Side-chain changes in a minibinder for a DUF4252 protein

The target was a DUF4252 domain-containing protein from Flavobacteriaceae, possibly a single domain of it. Its site was a methionine-rich surface of strands, bordered by helices and charged loops.

Target sequence: MKKTLIALCMLFVAALNVQAQEVKAAEETEADKQKRAMELMSIKIDMTVDKELFMEVTPNTYVSEEPKAVIMAMIVPETYENAKDKLESNLPPEFKVADKGEKMMNGVNVVYLKGTSEAQGVTINSTVYCLKRDADTCIMFMGMSEVGAPQNYVDAINASANSVIKKQ

Starting binder, 65 residues forming two helices: SEEEKDEAELQRKVRILMKAIKLLLKLVFLNVPQEVVRKIKEPVFAEFERRLRRVLRRAHEAKRQ

Everything said here about structures and binding outcomes was computed, not measured. Each trial was compared with the parent sequence, the best design up to that point. Residues belong to the binder unless marked as the target's.

Leu17Tyr/Phe29Gly ranked far lower than the start. Tyr17 added contacts with target Val63, Ser64 and Val70, but glycine gave up the ring that had rested on target Met74 and Val76. Lost packing and glycine's poor helix propensity may have outweighed the gain.

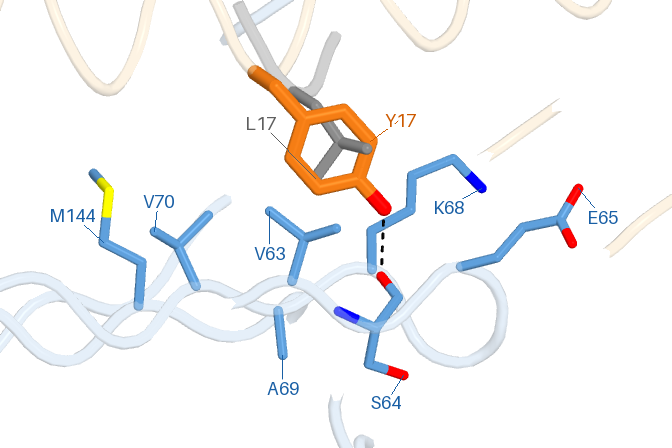
Leu17Tyr near target Val63 and Lys68, with the old side chain gray, the new orange and target residues blue. Here and below, any dashes link polar atoms that lie close in one sampled model; the text goes by what most predictions agree on, which may be fewer bonds.

Lys13Tyr/Ile21Trp/Gln34His greatly underperformed in silico. Tyr13 lost the salt bridge to target Glu66, Trp21 met target Met72 instead of Val70, and position 34 still had no stable partner. The binder shifted, perhaps to accommodate the bulky rings.

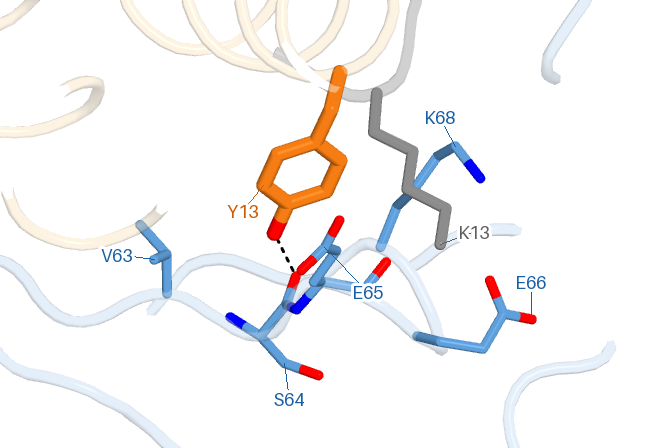
Lys13Tyr beside target Ser64, Glu65 and Glu66.

Arg15Lys/Gln34Arg left predicted affinity essentially unchanged. Lys15 kept the positive charge and lay against target Gln120, which arginine had only grazed, while Arg34 made no lasting contact.

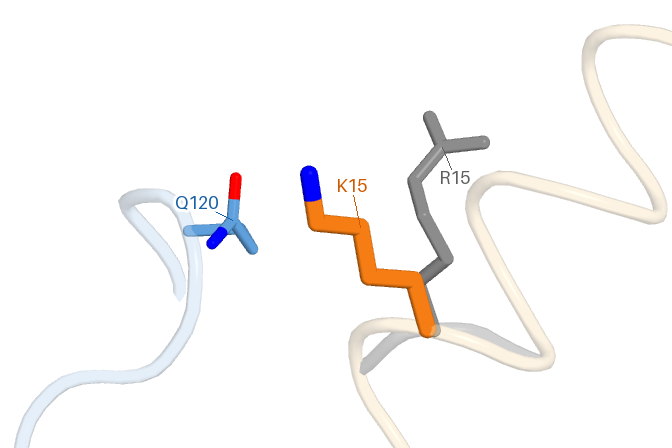
Arg15Lys beside target Gln120.

With Leu23Ala/Leu25His, predicted affinity fell sharply. Alanine no longer reached target Pro92, Glu94 and Phe95, and His25 kept target Met72 but lost Met74 as the binder moved. Both mutations plausibly weakened hydrophobic packing.

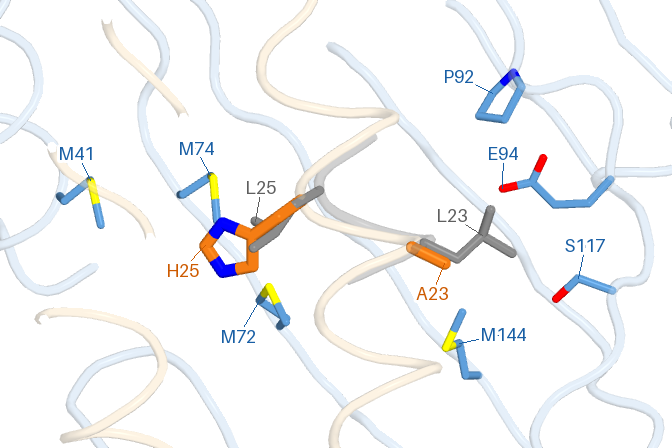
Leu23Ala/Leu25His near target Met72, Met74 and Pro92.

Ile16Lys/Leu17Ser/Leu27His was far inferior by the score. The variant could not be placed reliably, so its contacts are unknown. All three mutations made hydrophobic positions polar, which may have mattered where Leu27 had nestled among target Pro92, Phe95, Leu113 and Val128.

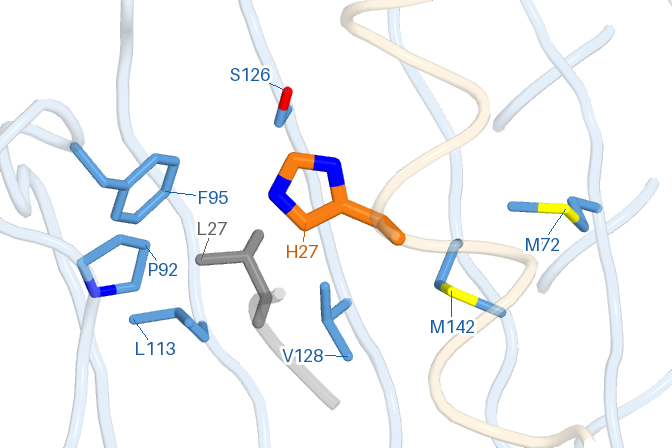
Leu27His laid onto the earlier pose, near target Phe95 and Val128.

Val28Tyr/Glu47Tyr ranked much lower. Tyr28 kept target Met140 but exchanged Met142 for Val76 and Glu78, while Tyr47 added target Val57. Leu24 lost target Met72, suggesting that the added bulk disturbed existing packing, though neither tyrosine can be blamed alone.

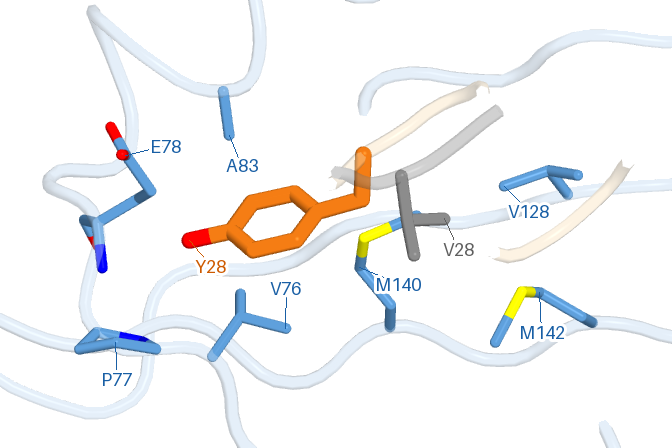
Val28Tyr near target Val76, Glu78 and Met140.

Leu25Ile/Leu30Tyr underperformed in silico. Ile25 retained target Met72 and Met74, whereas Tyr30 kept target Asn90 but lost Lys86. The cost may lie in an accompanying shift, which separated Ile21 from target Val70 and Leu24 from target Met144.

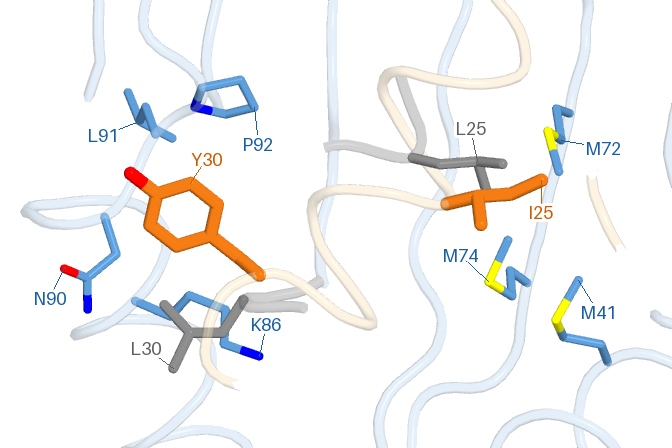
Leu25Ile/Leu30Tyr with target Met72, Met74, Lys86 and Asn90.

For Leu17Asn/Val28Asp/Ile40Phe, predicted affinity fell steeply. Phe40 added target Met72 in an altered pose, but Asn17 and Asp28 hardly reached the target. A carboxylate, costly to strip of water, probably suited valine's place beside target Met140 and Met142 poorly.

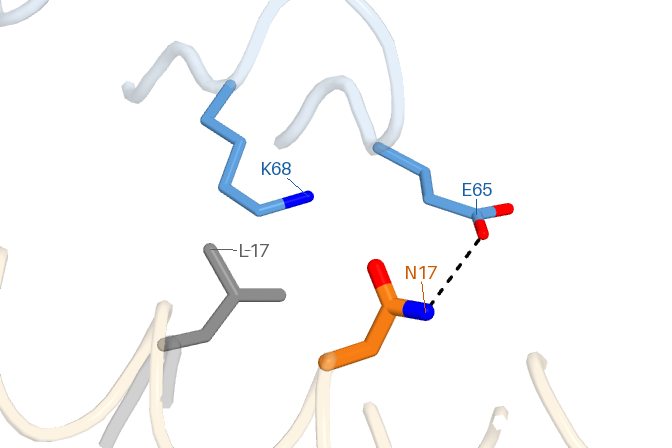
Leu17Asn near target Glu65 and Lys68, with the old binder laid onto the new pose.

Arg15Leu/Pro33Phe was inferior by the score. Leu15 met target Gln120 and Phe33 reached target Ala37, Val76 and Pro77, yet the binder moved and Leu24 lost target Met72. Removing proline may have loosened the loop between the helices.

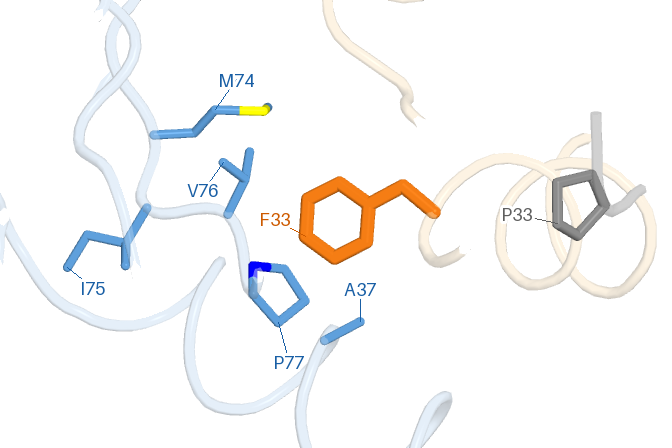
Pro33Phe near target Ala37 and Pro77, with the old binder laid onto the new pose.

Leu23Ala/Glu35Ala ranked lower. Ala35 still touched target Met38, but Ala23 again lost target Pro92, Glu94 and Phe95, and the salt bridge from Lys26 to target Glu94 disappeared. Shortening Leu23 seems the likelier cause.

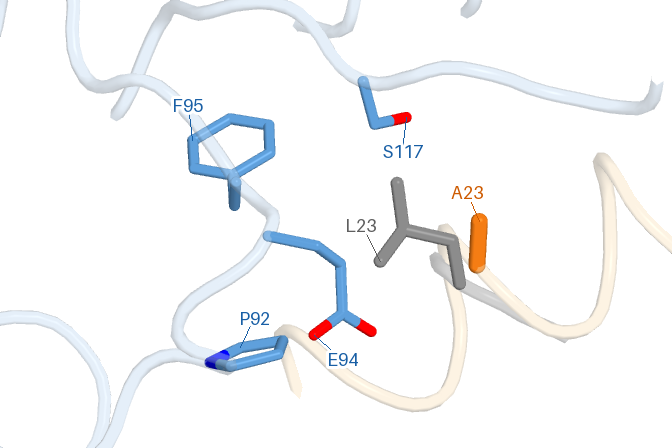
Leu23Ala with target Pro92, Glu94 and Phe95.

Val28Tyr/Ile40Gln/Glu47Met ranked higher and became the parent sequence. In a shifted pose, position 28 left target Met140 and Met142 for Met41, Met74 and Val76, a nonpolar surface suited to a ring. Gln40 traded target Met41 for Met38 and hydrogen-bonded to target Gln34, while Met47 met target Thr58 instead of Met55. Val28Tyr had also appeared in a much poorer variant, so its value probably depended on the accompanying mutations.

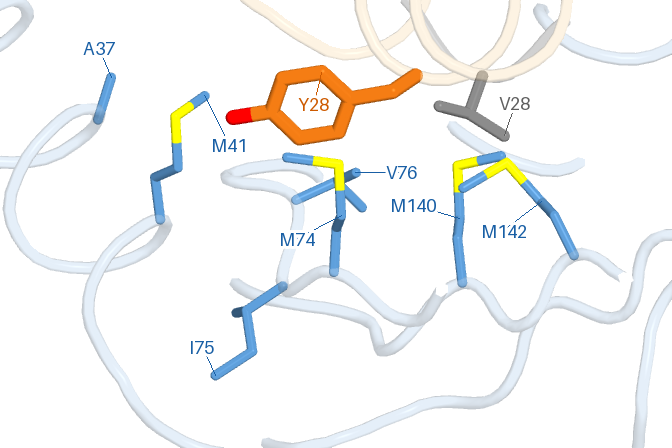
Val28Tyr among target Met41, Met74 and Val76.

Leu24Lys/Val36Phe/Gln40Val heavily underperformed the new parent sequence in silico. Leu24 had sat among target Val70, Met72, Met142 and Met144, and lysine probably paid for bringing a charge into this hydrophobic patch. Phe36 kept only target Ala37, and Val40 lost the hydrogen bond to target Gln34.

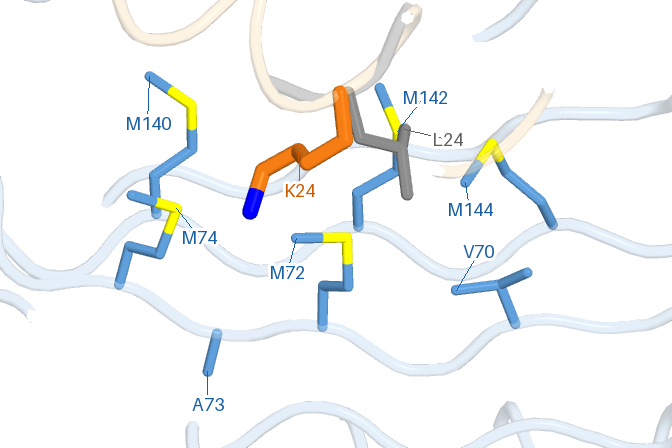
Leu24Lys among target Met72, Met140 and Met142.

Ile21Val/Val36His/Leu56Arg was markedly inferior by the score. The shorter Val21 lost target Met72, His36 only skimmed the target helix where valine had packed, and Arg56 scarcely reached target Glu65. The interface apparently loosened at all three sites.

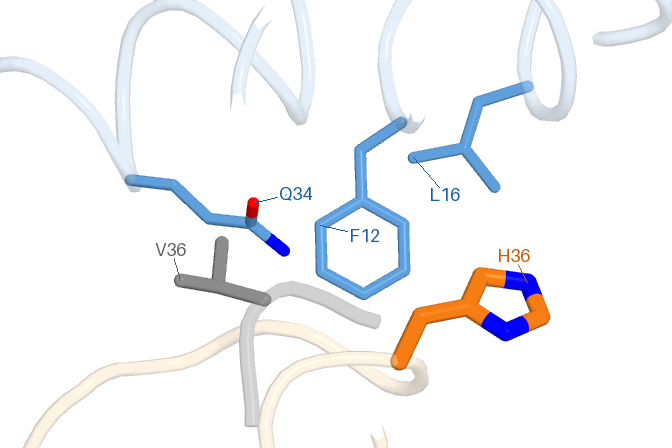
Val36His with target Phe12, Leu16 and Gln34, the old binder laid onto the new pose.

Leu30Arg/Phe48Pro brought a large fall in predicted affinity. Arg30 left target Asn90 and hydrogen-bonded to the backbone of target Lys86. Pro48 surrendered the ring's packing against target Thr58, Thr61 and Met72, and, lacking a backbone amide hydrogen, probably disrupted the second helix.

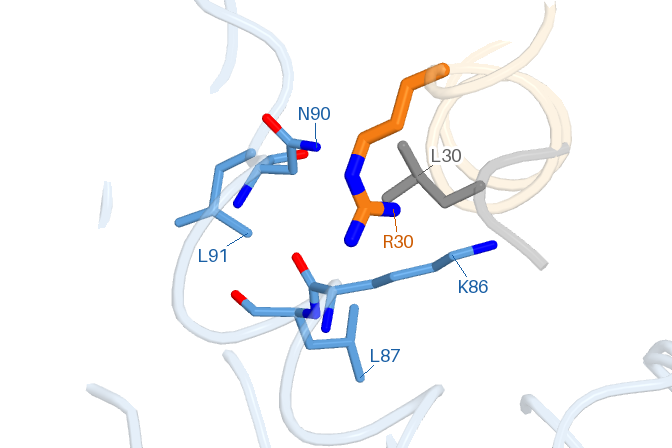
Leu30Arg near target Lys86 and Asn90, with the old binder laid onto the new pose.

Leu24Tyr/Lys39Tyr/Leu56His ranked far lower. Tyr24 hydrogen-bonded to the target backbone at Met74 and Met140, and Tyr39 found new packing. However, the binder shifted, His56 lost target Glu65, Leu25 lost target Met74 and Tyr28 lost target Met41. The new bonds may have come at the expense of overall fit.

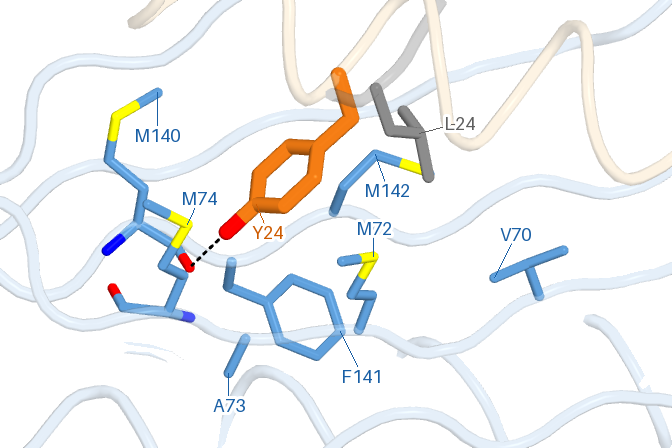
Leu24Tyr among target Met72, Met74 and Met140.

Lys13His/Lys19Phe was about level by the score. His13 replaced a salt bridge to target Glu65 with a hydrogen bond to target Lys68. Phe19 exchanged a hydrogen bond to the backbone of target Glu118 for packing against target Glu94, Ser117 and Ile124. These trades may have cancelled, and neither mutation was kept.

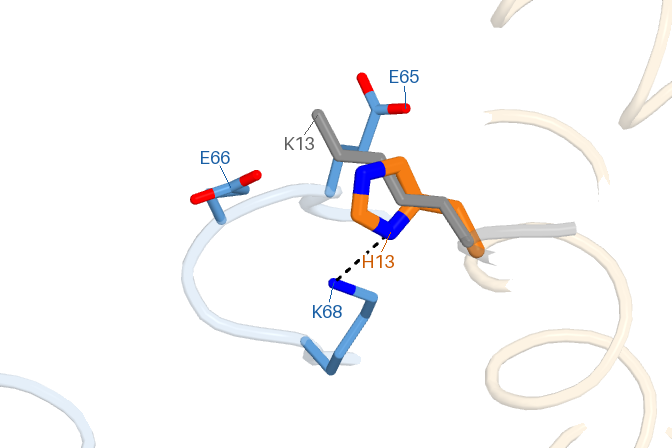
Lys13His beside target Glu65, Glu66 and Lys68.

With Arg51Val/Ala59Lys, predicted affinity fell. Val51 retained target Val57 and Thr58, and Lys59 gained a salt bridge to target Glu65, so the local contacts do not explain the decline. Elsewhere, Met47 lost target Thr58.

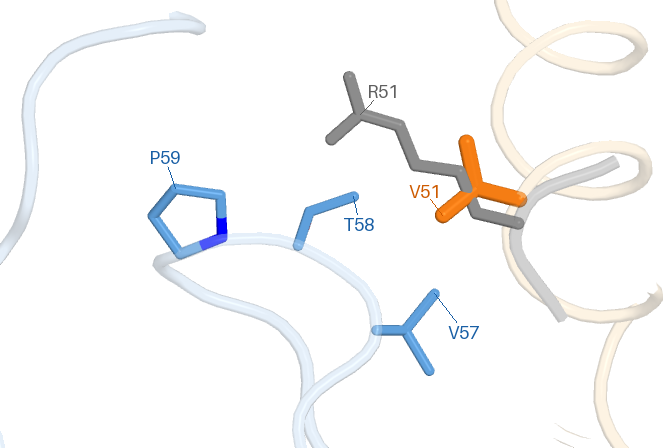
Arg51Val beside target Val57 and Thr58.

Tyr28His/Pro33Tyr underperformed by a wide margin in silico. His28 turned from target Met41 and Met74 toward Ala83, Leu87 and Met140, while Tyr33 hydrogen-bonded to the backbone of target Lys33. These contacts perhaps failed to make up for tyrosine's packing and proline's rigidity.

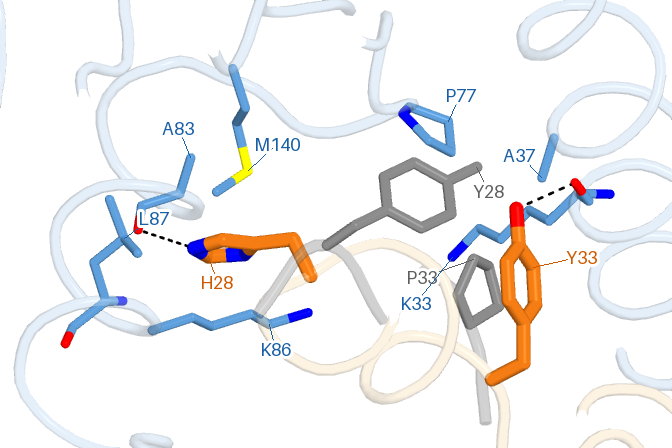
Tyr28His/Pro33Tyr with target Lys33, Ala83 and Leu87.

With Lys13Ser/Ala59His, predicted affinity rose, and both mutations were kept. Ser13 replaced the salt bridge with hydrogen bonds to target Glu65 and Lys68, while His59 retained target Met55 and added Glu65. A small hydroxyl group can both donate and accept hydrogen bonds, which may suit this loop of mixed charge, but neither mutation was tested alone.

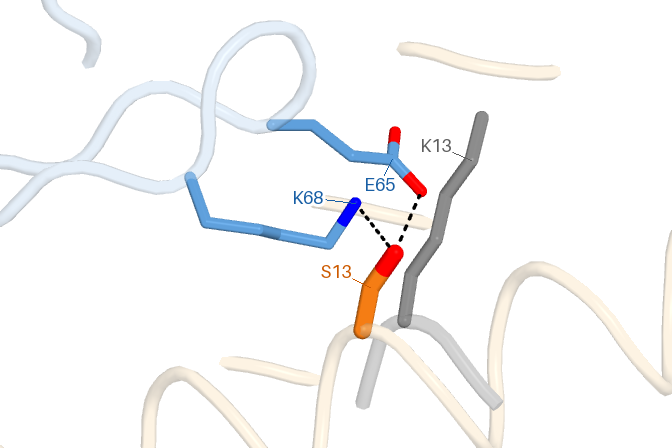
Lys13Ser beside target Glu65 and Lys68.

The best design overall carried Lys13Ser/Val28Tyr/Ile40Gln/Glu47Met/Ala59His and ranked far higher than the start, with a confidently predicted interface.

Final sequence: SEEEKDEAELQRSVRILMKAIKLLLKLYFLNVPQEVVRKQKEPVFAMFERRLRRVLRRHHEAKRQ

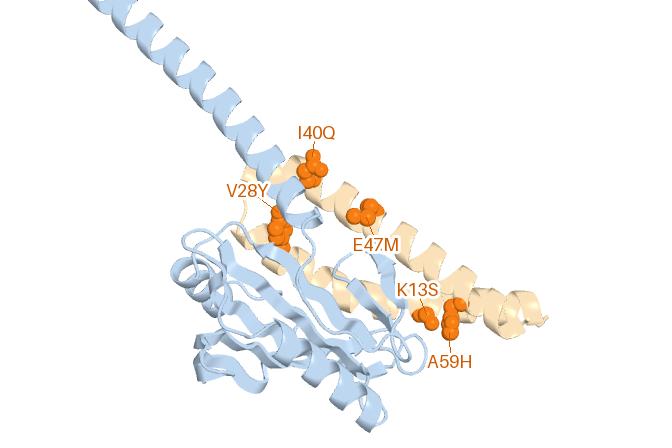
The final complex, with the target pale blue, the binder pale orange and side chains that differ from the start as orange spheres.

For this target, the predictions favor a hydrophobic face on the first helix: Ile21, Leu24 and Leu25 over the target's strand methionines, Leu23 against target Pro92 and Phe95, and Leu27 against target Leu87 and Val128. Phe48 extends that face from the second helix. They favor Tyr28 on target Met41, Met74 and Val76 when accompanied by Gln40 and Met47. Around target Glu65, they favor polar Ser13 and His59 together, with Leu56 retained, while positions 15 and 19 appear more tolerant.

Since the mutations came in groups, individual preferences remain inferences. The predictions argue against charges at positions 24 and 28, shrinking Leu23, glycine or proline within the helices, and aromatic replacements for Pro33. New contacts often came with a lower rank when established hydrophobic packing was lost.